Engineer: A lysine on one of the target's helices faces the binder, with an arginine one turn away and hydrophobic residues alongside. The target is a phage-related integrase from Pseudomonadota, possibly just one domain, and the binder is a nanobody, numbered sequentially along its chain.

Target: MNPLLTAPTEFGALLQRFFAERLIQQQNVSPRTVAAYRDTFKLLLNYVGRATGKPPAMLALCDVDAALVLNFLTHLETERHNTIRTRNARLAAVRAFAHYVASQAPPALHLAQQILAIL

Starting design: QVQLVESGGGLVQAGGSLRLSCAASRSSSYILSMGWYRQAPGKQRELVADILDNFLPYYADSVKGRFTIARDNAKNTAYLQMNSLKPEDTAVYYCNAYLWGNDDNQLWGQGTQVTVSS

Analyst: Every structure and binding outcome here is computed, not measured. That lysine is target Lys42, which, like Arg38, forms a salt bridge with binder Asp50. Each trial is compared with the parent, the best design so far.

Engineer: What do L32Y and S33P do in CDR1?

Analyst: Predicted binding is unchanged. Tyr32 keeps leucine's contact with target Pro56 but trades Lys42 for Leu45, while binder position 33 only grazes Lys42 either way. The parent stays.

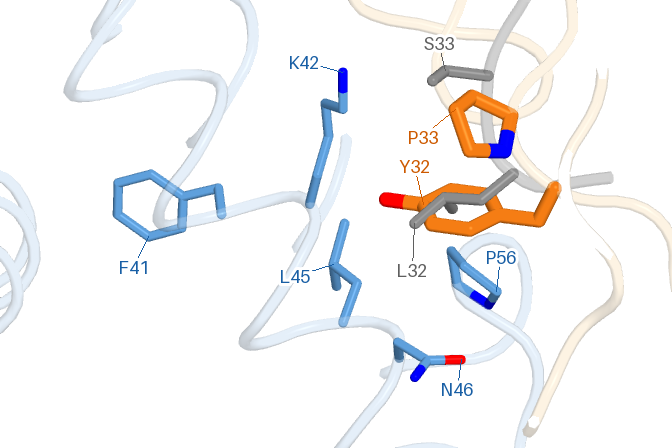
L32Y and S33P near target Lys42, Leu45 and Pro56, with old side chains gray, new ones orange and target residues blue. Dashes in these pictures mark polar contacts in a single prediction; some don't hold up in repeat predictions, and the text doesn't count them.

Engineer: And W100F with D103E, in CDR3?

Analyst: These also leave predicted binding unchanged. Trp100 covers target Asn46, Gly49, Lys54 and Pro55, whereas the smaller Phe100 retains only Gly49. The longer Glu103 keeps the salt bridge to target Arg50 and reaches Arg80 and His75, so loss and gain may cancel.

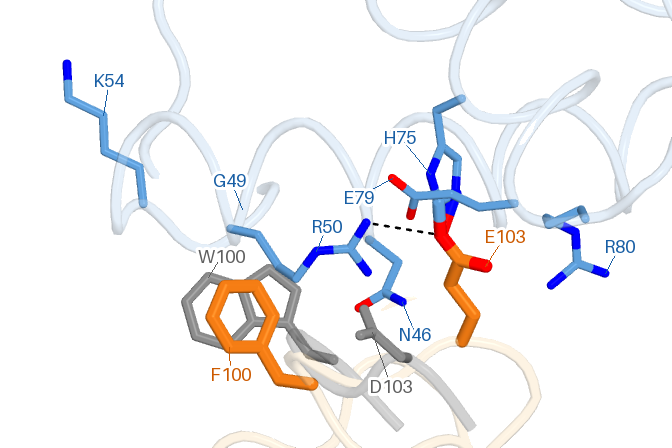
W100F and D103E near target Gly49, Arg50, His75 and Arg80.

Engineer: What about F55R in CDR2 with G101T in CDR3?

Analyst: Predicted binding is reduced, and the variant has no reliable placement. In the parent, Phe55 brushes target Gly12 and Gln16, and Gly101 hydrogen-bonds through its backbone to target Asn46. The added charge or a stiffer loop could be responsible.

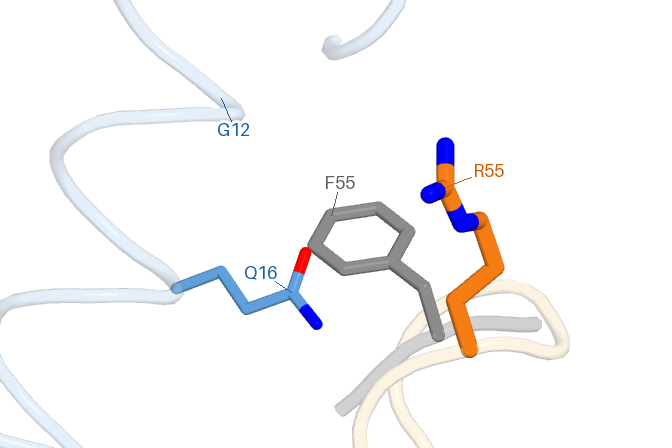
F55R near target Gly12 and Gln16, with the variant laid onto the parent's pose.

Engineer: How does N102L fare in CDR3?

Analyst: It leaves predicted binding unchanged. Asn102 only skims target Asn46. Leu102 hydrogen-bonds to it, but through the backbone, which needs no particular side chain.

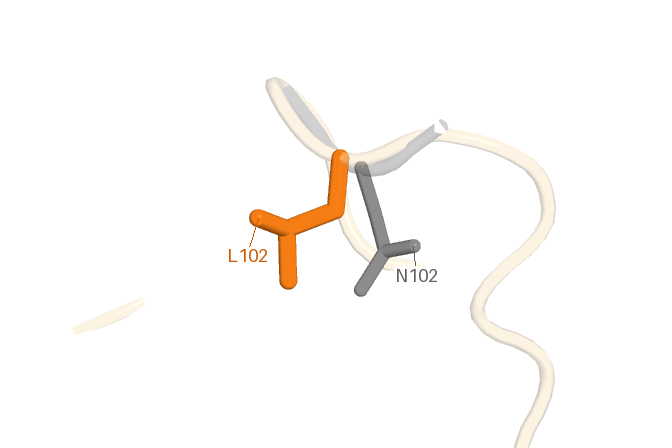
N102L, with no target residue close enough to draw.

Engineer: And N102S?

Analyst: Again, predicted binding is unchanged. Serine touches target Asn46 as lightly as asparagine does, suggesting that this side chain matters little.

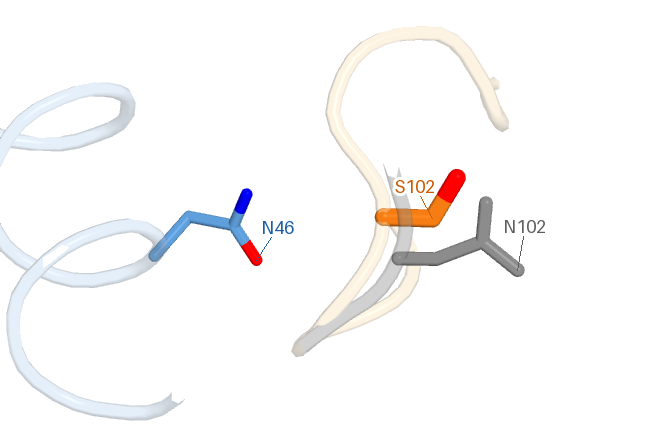
N102S beside target Asn46.

Engineer: What happens with S33R in CDR1 and L52I in CDR2?

Analyst: The pair leaves predicted binding unchanged. Arg33 finds no lasting partner. Ile52 lies against target Arg38 and Lys42 instead of Leu45, and binder Asp50 loses its bridge to Lys42.

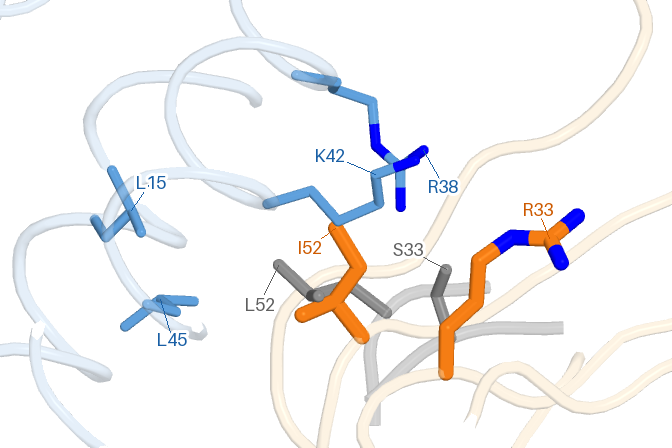
L52I and S33R near target Arg38, Lys42 and Leu45.

Engineer: What about L52Y and Y58N, both in CDR2?

Analyst: Predicted binding is reduced, with no dependable pose. The parent's Leu52 rests on target Leu45, and its Tyr58 on Val34 and Arg38. Losing that ring or burying a new hydroxyl might be costly, but the effects cannot be separated.

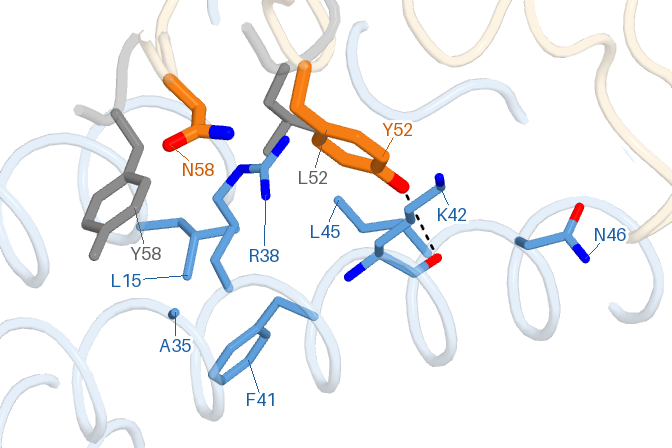
L52Y and Y58N near target Arg38, Lys42 and Leu45.

Engineer: And L56N in CDR2 with W100F?

Analyst: Together they reduce predicted binding, and the pose is uncertain. Leu56 sits against target Gln16 and Phe19, a contact that polar asparagine would probably make poorly. W100F shrinks the ring by target Pro55, but was tolerated alongside D103E, so suspicion leans toward L56N.

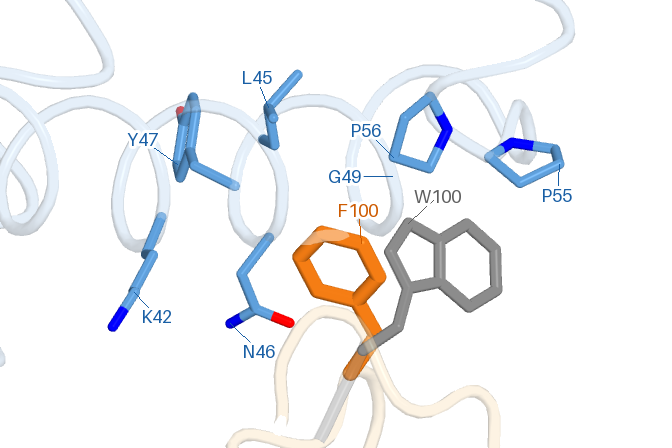
W100F near target Asn46, Gly49 and Pro55, with the variant laid onto the parent's pose.

Engineer: What does D53L do in CDR2?

Analyst: Predicted binding is improved. Asp53 has no steady partner, whereas Leu53 packs against target Leu45 and Pro56, and binder Phe55 gains target Leu15. This nonpolar surface probably suits leucine better than a carboxylate, which is costly to strip of water. The variant becomes the parent.

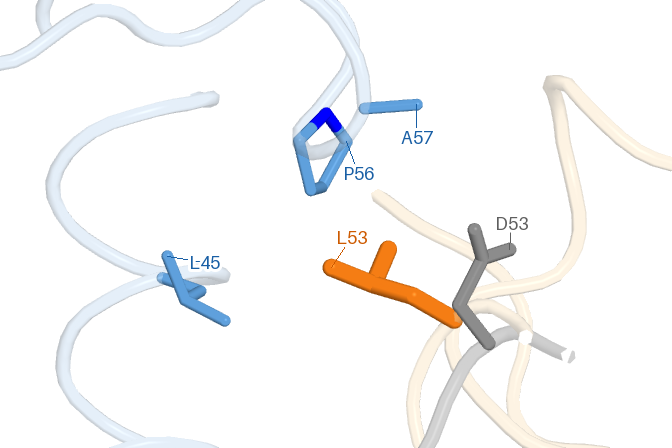
D53L beside target Leu45, Pro56 and Ala57.

Engineer: How about D50N in CDR2 with D103A?

Analyst: Predicted binding is greatly reduced, and no credible pose emerges. Asn50 lacks the charge that pairs with target Arg38 and Lys42. Asp103 only brushes target Asn46, Arg50 and His75 in this parent, so D50N is the likelier cause, though it is not isolated.

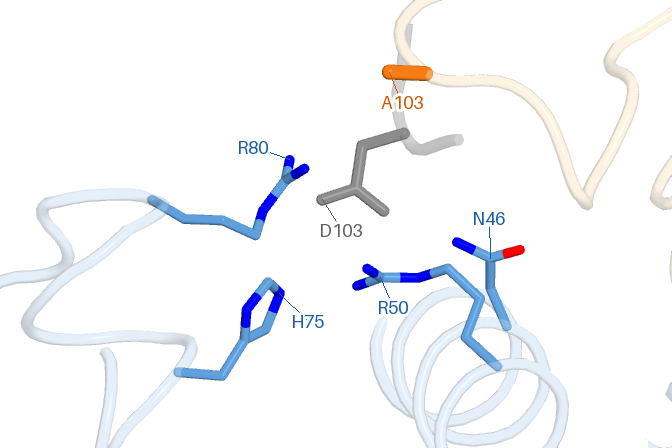
D103A near target Asn46, Arg50, His75 and Arg80, with the variant laid onto the parent's pose.

Engineer: And F55W with Y98F, in CDR3?

Analyst: They improve predicted binding, and both carry forward. The larger Trp55 keeps target Leu15 and Gln16 and reaches Phe19. Phe98, lacking tyrosine's hydroxyl, keeps target Lys42 and adds Asn46, to which binder Leu99 gains a backbone hydrogen bond. Either replacement could be responsible.

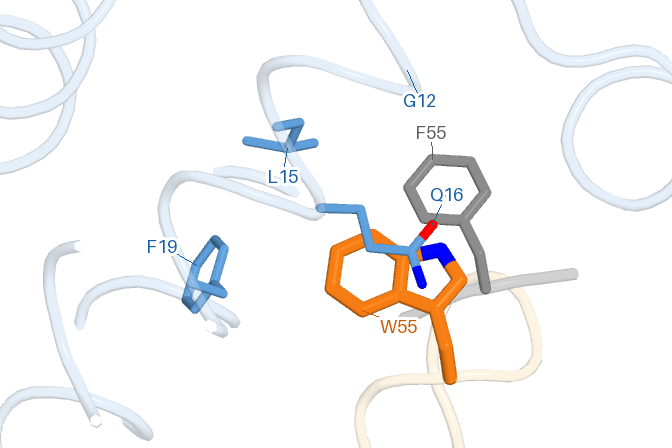
F55W near target Leu15, Gln16 and Phe19.

Engineer: What does S27R do in CDR1?

Analyst: It reduces predicted binding. Ser27 grazes target Asn2, while Arg27 holds no contact. The pose shifts, with binder Leu52 leaving target Lys42 and Trp55 leaving Leu15 as other contacts form. The contacts do not explain the shift.

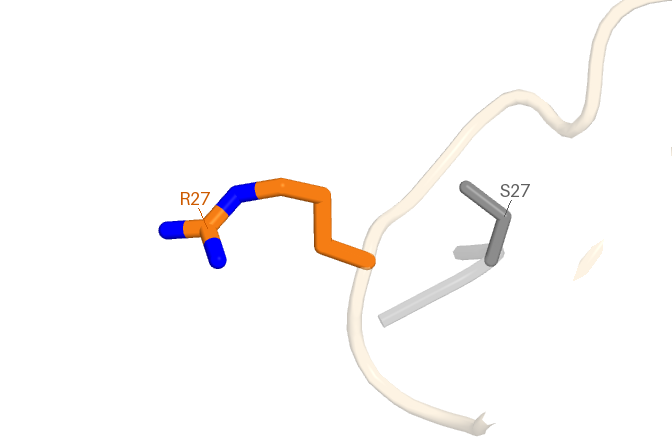
S27R, with the old binder laid onto the new pose and no target residue close enough to draw.

Engineer: And S29D with Y30Q, in the same loop?

Analyst: Predicted binding is reduced here too. Binder position 29 has no steady contact either way, but Gln30 loses tyrosine's packing on target Pro55 and Pro56. Aromatic rings stack well on proline, so that loss is a plausible cause.

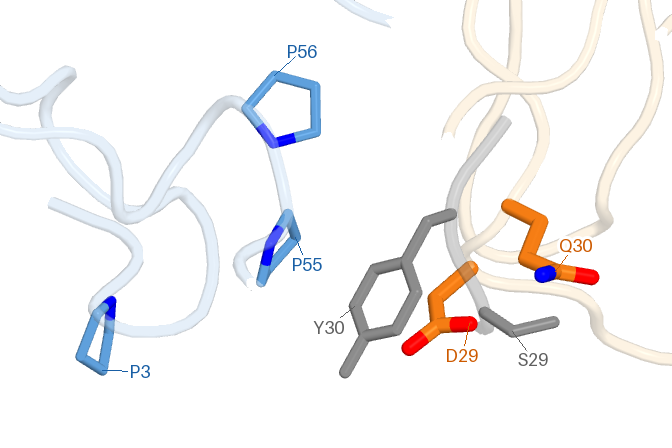
S29D and Y30Q near target Pro3, Pro55 and Pro56.

Engineer: What about L52F with W100Y?

Analyst: Predicted binding is improved, making this the parent. Leu52 touches target Lys42, while Phe52 also reaches Phe19, Arg38 and Phe41. Tyr100 keeps tryptophan's contacts, including a hydrogen bond to the target Lys54 backbone, and adds packing on Lys54 and Leu59. Both rings appear to fit more fully, though neither is tested alone.

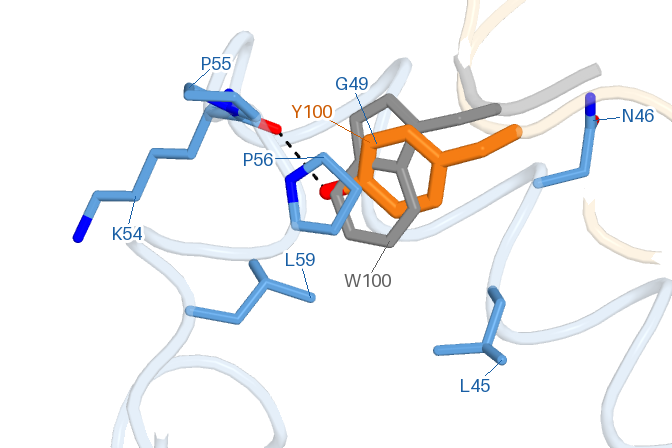
W100Y near target Leu45, Lys54, Pro55, Pro56 and Leu59.

Engineer: How do Y30T and L56K fare?

Analyst: The pair reduces predicted binding. Thr30 keeps target Pro56 but loses Pro55, and Lys56 gives up leucine's packing on target Phe19 and Arg38. A positive charge near Arg38 may add to the cost.

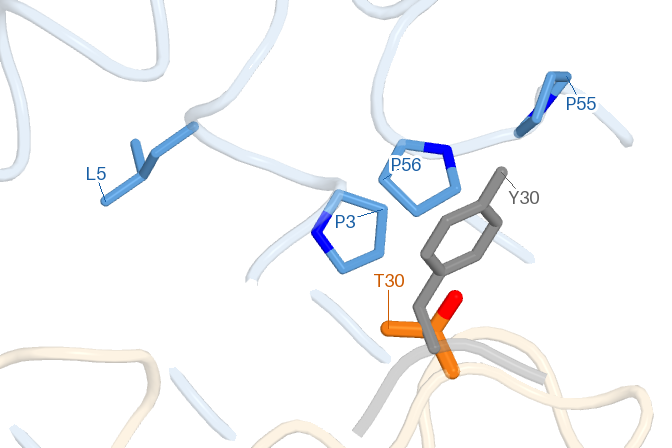
Y30T near target Pro55 and Pro56.

Engineer: And L32I?

Analyst: Predicted binding is unchanged. Ile32 keeps target Lys42 and Leu45 and adds Asn46, but binder Phe52, Leu56 and Tyr100 each lose some packing. Leucine stays.

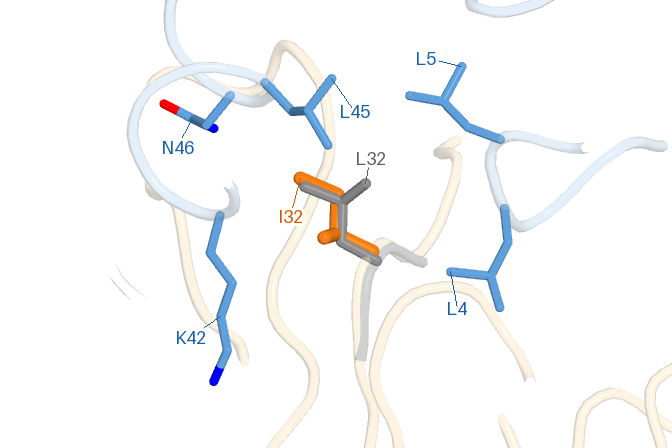
L32I near target Lys42, Leu45 and Asn46.

Engineer: What does G101L do?

Analyst: It sharply reduces predicted binding. Leu101 still hydrogen-bonds to target Asn46 and adds packing on Gly49 and Arg50, yet binder Leu99 loses its bond to Asn46. The loop may need glycine's small size or flexibility, which would also fit the G101T result.

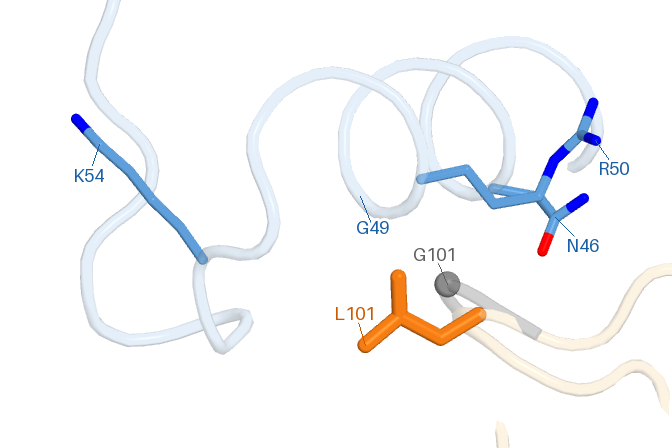
G101L near target Asn46, Gly49 and Arg50.

Engineer: Which design comes out best?

Analyst: The one carrying L52F, D53L, F55W, Y98F and W100Y. Its predicted binding is greatly improved over the start, and its modelled interface is confident.

Final design: QVQLVESGGGLVQAGGSLRLSCAASRSSSYILSMGWYRQAPGKQRELVADIFLNWLPYYADSVKGRFTIARDNAKNTAYLQMNSLKPEDTAVYYCNAFLYGNDDNQLWGQGTQVTVSS

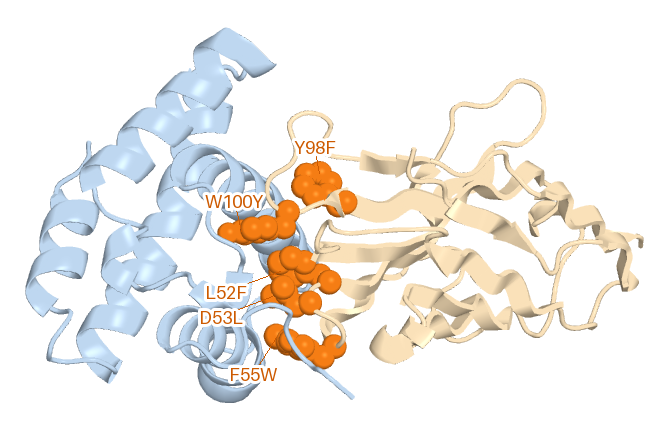
The final complex, with the target pale blue, the binder pale orange and side chains that differ from the start as orange spheres.

Engineer: So what does this target want from a binder?

Analyst: The predictions favor a charged anchor, binder Asp50 against target Arg38 and Lys42, surrounded by nonpolar packing. Binder Phe52, Trp55 and Leu56 gather around target Phe19, while Phe98 and Leu32 lie against Lys42. Binder position 53 prefers leucine to aspartate, and in the final model it rests on target Leu4. Tyrosines at binder positions 30 and 100 cover target Pro55 and Pro56, and the CDR3 backbone, with glycine at 101, hydrogen-bonds to target Asn46. Binder position 102 is tolerant.

They disfavor arginine at binder position 27 and leucine at 101. With less certainty, because the replacements come in pairs, they also argue against neutralizing Asp50, removing the ring at 30 or 58, and placing polar or charged side chains at 55 or 56.